Side-chain choices for a nanobody against a Paenibacillus regulator

The target is a putative transcriptional regulator from Paenibacillus: MTVLNRALPEVNPSIQVIVKSNLRSFRKKNGETQDELARAIGVTRQTILKIEKNRQVPVFILAALLANHYNATIEEIFECSFN

The starting binder is a nanobody (VHH): QVQLQESGGGLVQPGSSLRLSCAASGFNFDYDLWHWVRQAPGKGPEWVSIIMGGLGLKNYATSVKGRFSISRDNPSKTLYLQMNSLRPEDSAVYYCARQVVITEGDFYVPTPNFYRGQGTQVTVSS

The predicted pose of the binder on its target:
């Protein structure tokens, strides 16, 4: 580890970045089950579940596919927040 | 070697604007999480702002929302903080911080590994 790339001194480590998902709302409005959405996007139902319930951050291509599927922006489906 | 170098700080009057820059080098500039954090003398670090490299999502501490704007320029690997309507309570050393993100399958996975530069001093005083 070189001098120029230091570990951050005790930045409030209790702050966690959370990506809140509105995906369930979009899916329900479109009348889709999790499995139906998963097939349309080309992922597993577990991937959809993780996005909706576990607040995991999808990679850009997956977020873009979801946005395109609902004719929405990434920012409409996902928002960054802190707990 | 990964480097972070903040610049653009200075001594200004209340109501002024400053733009901070953070020159970064590193493997995952495109999808790491990038933070601005500030620390006033005798206080712990205070989170100011984030931009998520992968999705471009942004957020701000309530105390700076509407006055500060985070952005980045991927080709130059530079993170910015535009600070408007500066107040004396904004005086601090400002750090940019990289939070390492890995990919696992379809997800970005933020890690607890953080790196910061040396900081740049901002002093707002009449």
């Amino acid at each position: 580890m070189t001098v120029l790339n230091r570990a951050l001194p005790e930045v409030n480590p209790s702050i966690q970045v959370i990506v809140k998902s509105n995906l369930r709302s979009f899916r329900k409005k479109n009348g889709e089950t999790q499995d139906e959405l998963a097939r349309a996007i080309g992922v597993t139902r577990q991937t959809i579940l993780k996005i909706e319930k576990n607040r995991q951050v999808p990679v850009f291509i997956l977020a873009a596919l979801l946005a395109n599927h609902y004719n929405a922006t990434i920012e409409e489906i996902f928002e960054c927040s802190f707990n | 070697q990964v480097q972070l170098q903040e610049s653009g700080g200075g001594l200004v009057q209340p109501g002024s604007s400053l733009r901070l820059s953070c020159a970064a080098s590193g493997f995952n500039f495109d999808y790491d999480l990038w933070h601005w954090v500030r620390q006033a003398p005798g206080k712990g670090p205070e989170w100011v702002s984030i931009i998520m490299g992968g999705l471009g999502l942004k957020n701000y501490a309530t105390s700076v929302k509407g006055r500060f704007s985070i952005s980045r320029d991927n080709p130059s690997k530079t993170l910015y903080l535009q600070m408007n309507s500066l107040r004396p309570e904004d005086s601090a050393v400002y750090y940019c911080a990289r939070q390492v993100v890995i990919t696992e399958g379809d997800f970005y996975v933020p890690t607890p590994n953080f790196y910061r530069g040396q900081g740049t001093q901002v002093t707002v005083s009449s």

The site is largely hydrophobic. The binder's CDR2 loop covers target strand residues V17, V19, F78, C80 and F82 and reaches target F60. Its CDR3 loop forms backbone hydrogen bonds with target V57 and V59 and rests against the target helix carrying T47, K50 and I51.

All structures here are computed, and every effect on binding is an estimate that no experiment has tested. Numbering runs sequentially along each chain, without an antibody scheme. Substitutions always refer to the binder. Each variant is made from and compared with the working design, the best so far.

Does F107L undermine what the working design already does well against the target?

Prediction: Yes, it undermines it. Binder F107 lies against target T47, K50, I51, Q56, V57 and P58, spanning a helix and a loop. With leucine, no reliable pose emerges. The smaller side chain probably cannot cover the surface that the flat ring does.

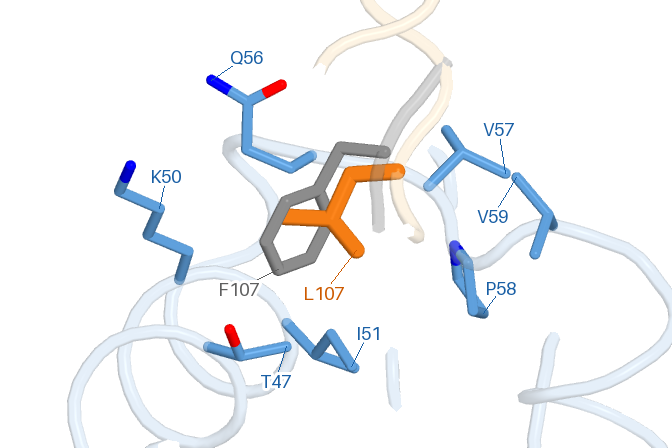
F107L, with the old side chain gray, the new one orange, and target residues including T47, K50 and I51 blue. These views use one predicted model apiece and draw its polar contacts as dashes; only those that persist from model to model count as bonds in the text.

Is binding to the target worse or better with D106F?

Prediction: Neither; about unchanged. Aspartate hydrogen-bonds to target T47 and touches target L62. Phenylalanine gives up that bond but adds packing on target V43 and V59, while binder Y108 loses its bond to the target F60 backbone. These changes may cancel, and the working design stays as it is.

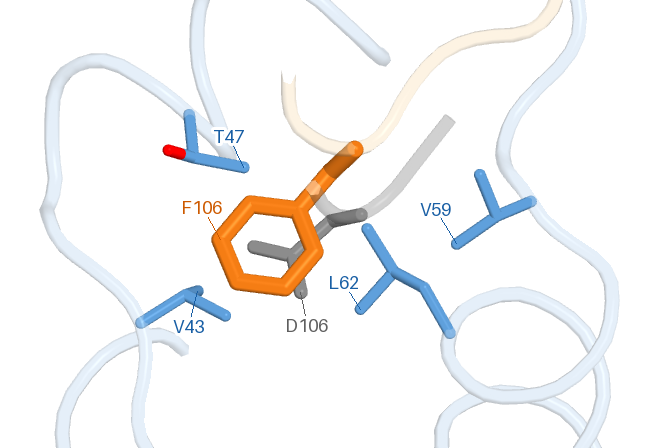
D106F beside target V43, T47, V59 and L62.

Is the F114Y variant a gain, a loss or neutral for binding?

Prediction: Neutral. Either ring rests on target L8, and the added hydroxyl appears to contribute nothing. The binder keeps F114.

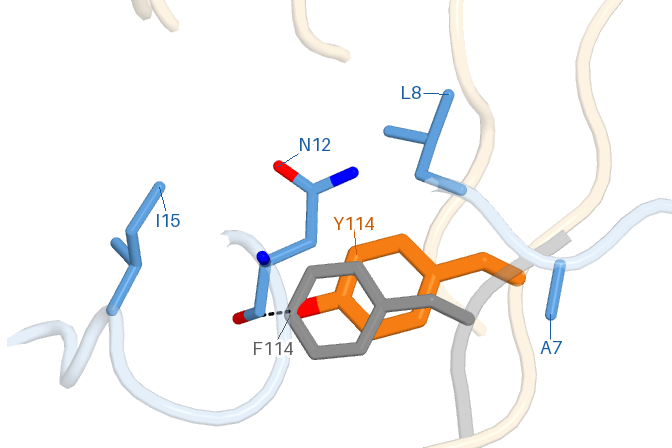
F114Y with target A7, L8, N12 and I15.

Does D106L undermine the working design's hold on the target?

Prediction: No, it builds on it. Leucine keeps the backbone hydrogen bond to target V59 and the packing on target L62, but loses contact with target T47. Elsewhere, binder N59 settles against target C80, and binder R116 no longer sits near the like charge of target R6. Leucine may suit this nonpolar patch better than a charged group or a bulky ring does. D106L is carried forward.

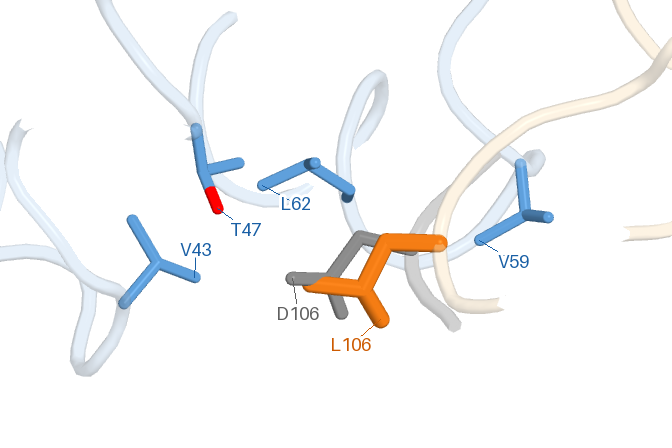
D106L beside target V43, T47, V59 and L62.

Is binding worse or better with L57H?

Prediction: Much worse. Binder L57 nestles against target E75, F78 and C80, whereas the histidine variant cannot be placed with confidence. A rigid, polar ring is probably a poor replacement for a flexible hydrocarbon here, even with a glutamate nearby.

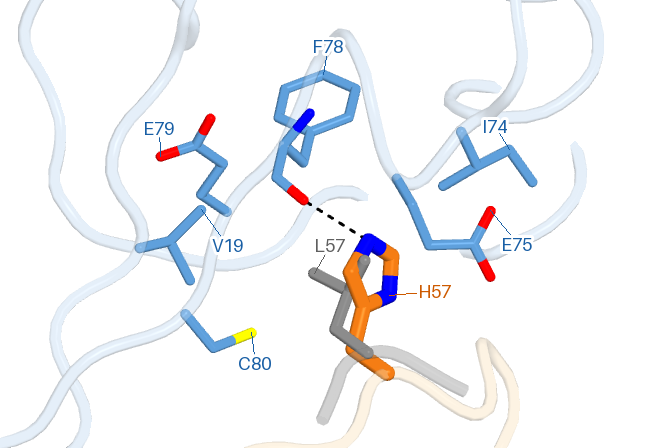
L57H among target residues including E75, F78 and C80.

Should L106D + N113L be labelled a gain, a loss or neutral for binding?

Prediction: Neutral. Aspartate restores the hydrogen bond to target T47, and binder position 113, previously without a lasting contact, now grazes target P9 and E10. Because aspartate alone ranks below leucine at 106, N113L may be making up the difference. Neither substitution is kept.

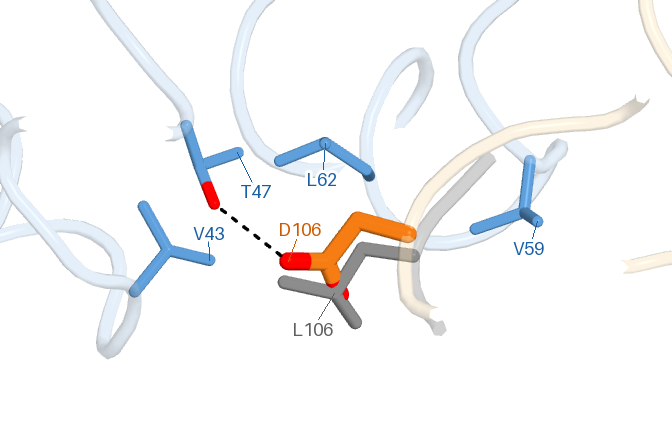
L106D beside target V43, T47, V59 and L62.

Does H35V + N59Y undermine what the working design does well?

Prediction: Yes, it undermines it severely. Binder H35 only brushes target V17, while binder N59 touches target C80 and hydrogen-bonds to its backbone. The variant has no dependable pose. Losing the asparagine's bond is a plausible cause, but the two substitutions cannot be judged separately.

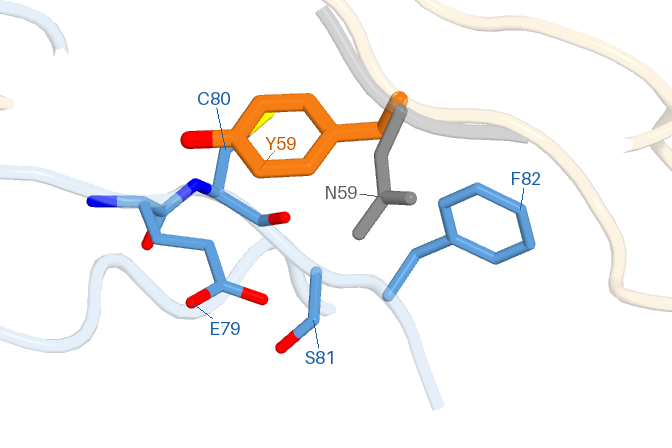
N59Y, laid onto the earlier design's pose, with target E79, C80, S81 and F82.

Does Y108F make binding worse or better?

Prediction: Worse. Binder Y108 lies along target V57, P58 and V59, pairs its backbone with that of target V57, and hydrogen-bonds to the target F60 backbone. Phenylalanine lacks only the hydroxyl, yet leaves the pose uncertain. This suggests that the hydroxyl helps anchor CDR3.

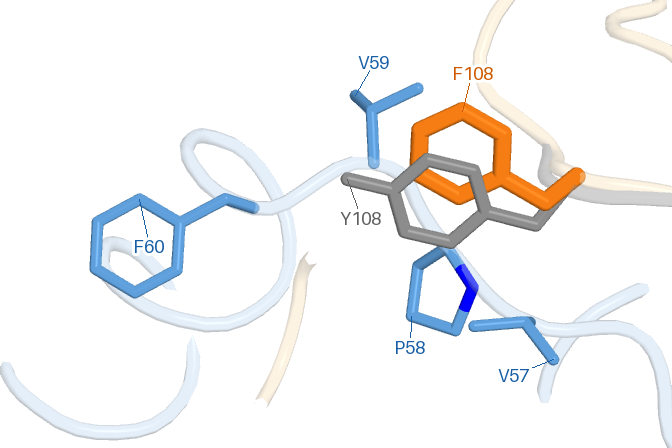
Y108F along target V57, P58, V59 and F60.

Is F107W + Y108H a gain, a loss or neutral for binding?

Prediction: A large loss. The original rings together cover the target's Q56 to V59 stretch and part of the neighboring helix, and their replacements give no trustworthy pose. Tryptophan may be too bulky, or histidine too short to reach the target F60 backbone, or both.

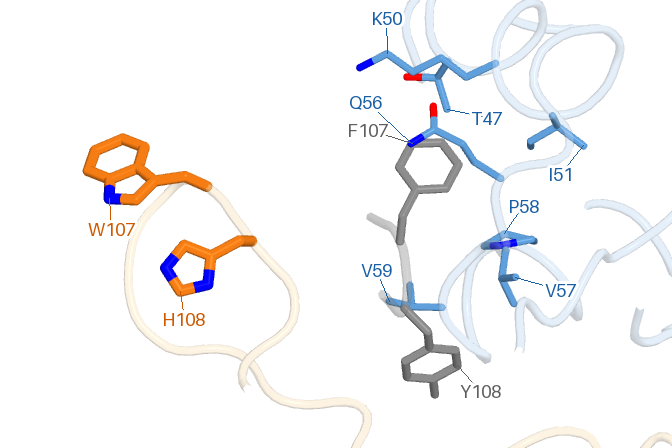
F107W + Y108H, laid onto the earlier design's pose, with target residues including T47, I51, V57 and P58.

Does G54Y undermine the working design's fit to the target?

Prediction: Yes, it undermines it. Binder G54 makes only glancing contact with target F60, and with tyrosine the complex cannot be modelled confidently. There may be too little room for a ring, or CDR2 may need a backbone bend that glycine adopts most easily.

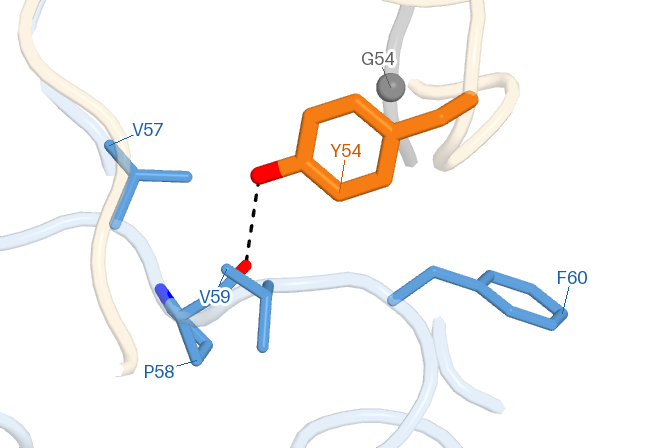
G54Y near target V57, P58, V59 and F60.

Is binding worse or better with G105M + P112S?

Prediction: Much worse. Binder G105 just grazes target V59, binder P112 has no consistent partner, and the variant finds no reliable pose. These contacts do not explain the loss. Glycine and proline both influence backbone shape, so either substitution could disturb CDR3.

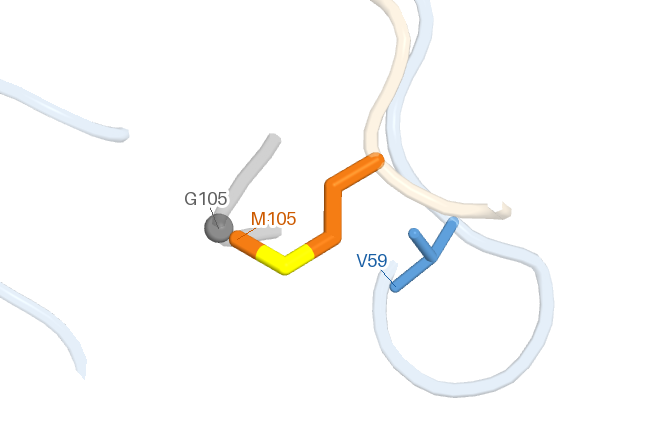
G105M, laid onto the earlier design's pose, next to target V59.

Does the T103V variant count as a gain, a loss or neutral for binding?

Prediction: Gain. Threonine makes no lasting contact, while valine lightly touches target V59. Swapping a hydroxyl for a methyl preserves the branched shape and may suit this nonpolar neighbor, although so faint a contact hardly explains the result. T103V joins D106L in the working design.

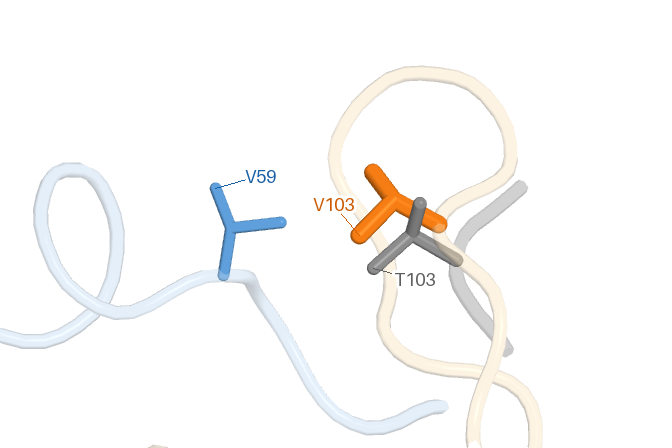
T103V next to target V59.

Does L55V undermine what the working design already does well?

Prediction: Yes, it undermines it badly. Leucine reaches target V57, F60 and A63, but the shorter valine reaches only the first two. Binder M52 also loses target V19, and binder F107 loses target T47. Leucine's length may help seat both loops.

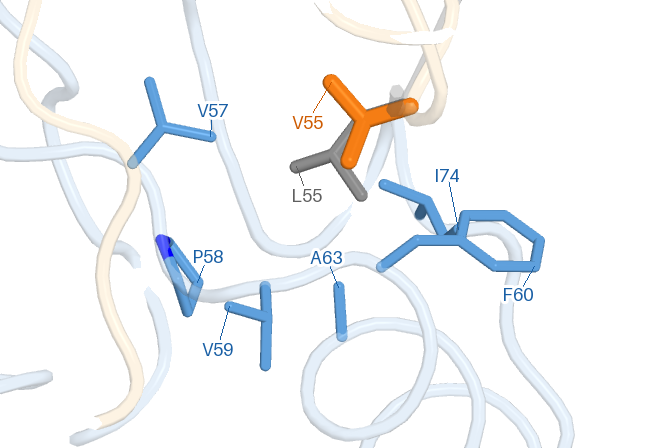
L55V with target residues including V57, F60 and A63.

Is binding to the target worse or better with L33I + M52F?

Prediction: Better. In CDR1, isoleucine rests on target V17 just as leucine does. Phenylalanine keeps methionine's contacts with target V19 and V57 but drops target C80, and binder L55 loses target A63. The contacts alone therefore do not explain the improvement. A stiffer ring might fit the valines more snugly, but neither substitution is tested alone. Both are carried forward.

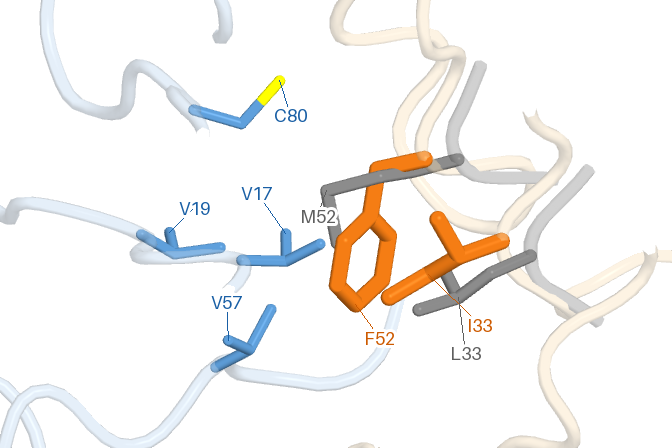
L33I + M52F with target V17, V19, V57 and C80.

Is G54I + F114V a gain, a loss or neutral for binding?

Prediction: A large loss. Isoleucine presses on target F60, which glycine only brushes. Binder F114 has no stable contact in the working design, and valine there skims target R6 and A7. Meanwhile, binder L57 loses target E79. The result fits a need for glycine at binder position 54, as G54Y suggests, but F114V may share the responsibility.

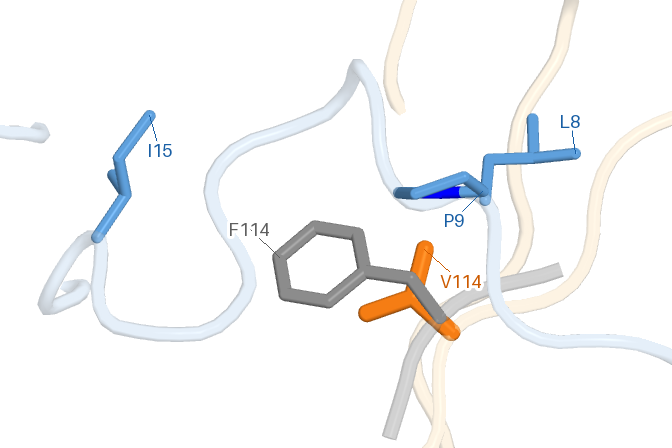
F114V with target L8, P9 and I15.

Does N59L undermine the working design's hold on the target?

Prediction: Yes, it undermines it. Leucine extends the packing from target C80 to target S81 and F82, but cannot form asparagine's hydrogen bond to the target C80 backbone. Satisfying that polar backbone group seems to matter more than widening the nonpolar contact.

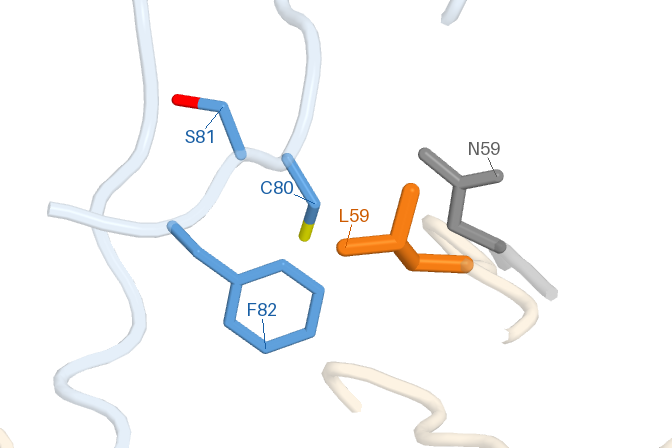
N59L beside target C80, S81 and F82.

Does I50K make binding worse or better?

Prediction: Worse. Isoleucine sits against target C80, S81 and F82. Lysine touches target V17, C80 and F82 and adds a hydrogen bond to the target S81 backbone, while binder F107 loses target T47. Moving a charge from water into these hydrophobic surroundings probably costs more than the bond repays.

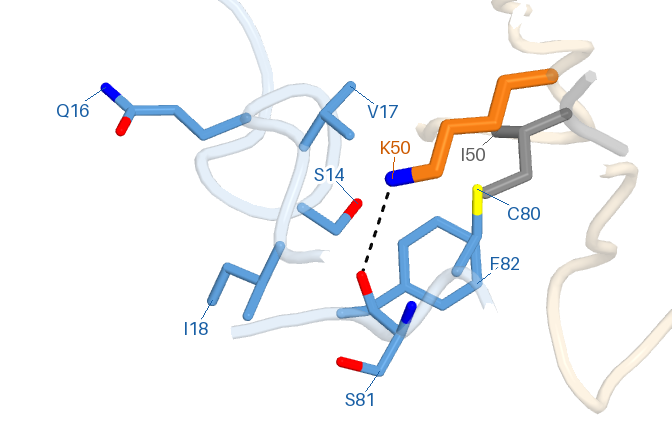
I50K among target residues including V17, C80, S81 and F82.

Should Q99A be labelled a gain, a loss or neutral for binding?

Prediction: Loss. Glutamine lightly touches target V17, and alanine keeps no regular contact. A salt bridge appears between binder R116 and target E10, so the contacts leave the loss largely unexplained. Glutamine may help support the shape of CDR3.

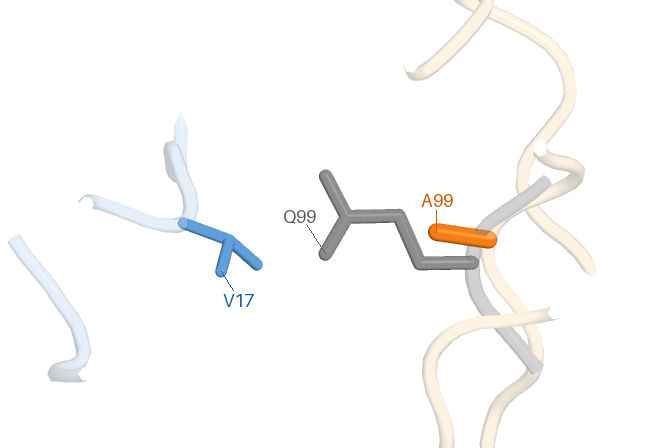
Q99A near target V17.

The best design overall carries L33I + M52F + T103V + D106L. It is predicted to bind far better than the starting nanobody, and its interface is modelled with moderate confidence.

Its sequence is: QVQLQESGGGLVQPGSSLRLSCAASGFNFDYDIWHWVRQAPGKGPEWVSIIFGGLGLKNYATSVKGRFSISRDNPSKTLYLQMNSLRPEDSAVYYCARQVVIVEGLFYVPTPNFYRGQGTQVTVSS

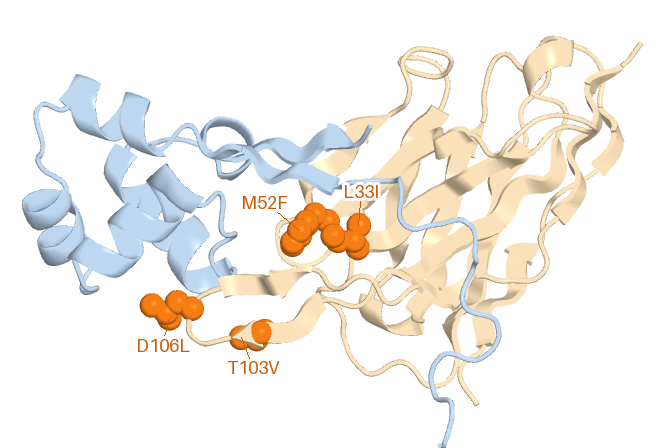
The whole final complex, with the target pale blue, the binder pale orange, and side chains that differ from the start as orange spheres.

Against this target, the predictions favor closely fitted nonpolar side chains, backed by hydrogen bonds to the target's backbone. In the binder's CDR3, that means phenylalanine at 107 to span the target's helix and loop, and tyrosine at 108 to reach the target F60 backbone. Leucine is preferred at binder position 106, beside target L62, and valine at binder position 103, near target V59.

In the binder's CDR2, the predictions favor hydrophobic I50 and L57 over the target's strands, the full length of L55 beside target F60, and the amide of N59 at the target C80 backbone. Binder I33 and F52 are favored as a pair, facing target V17, V19 and V57.

The binder changes to avoid, by these predictions, are a positive charge at 50, a polar ring at 57, smaller side chains at 55, 99 or 107, and a bulky replacement for glycine at 54. The hydrogen-bonding groups at 59 and 108 are worth keeping, and added contact alone is no assurance of better predicted binding.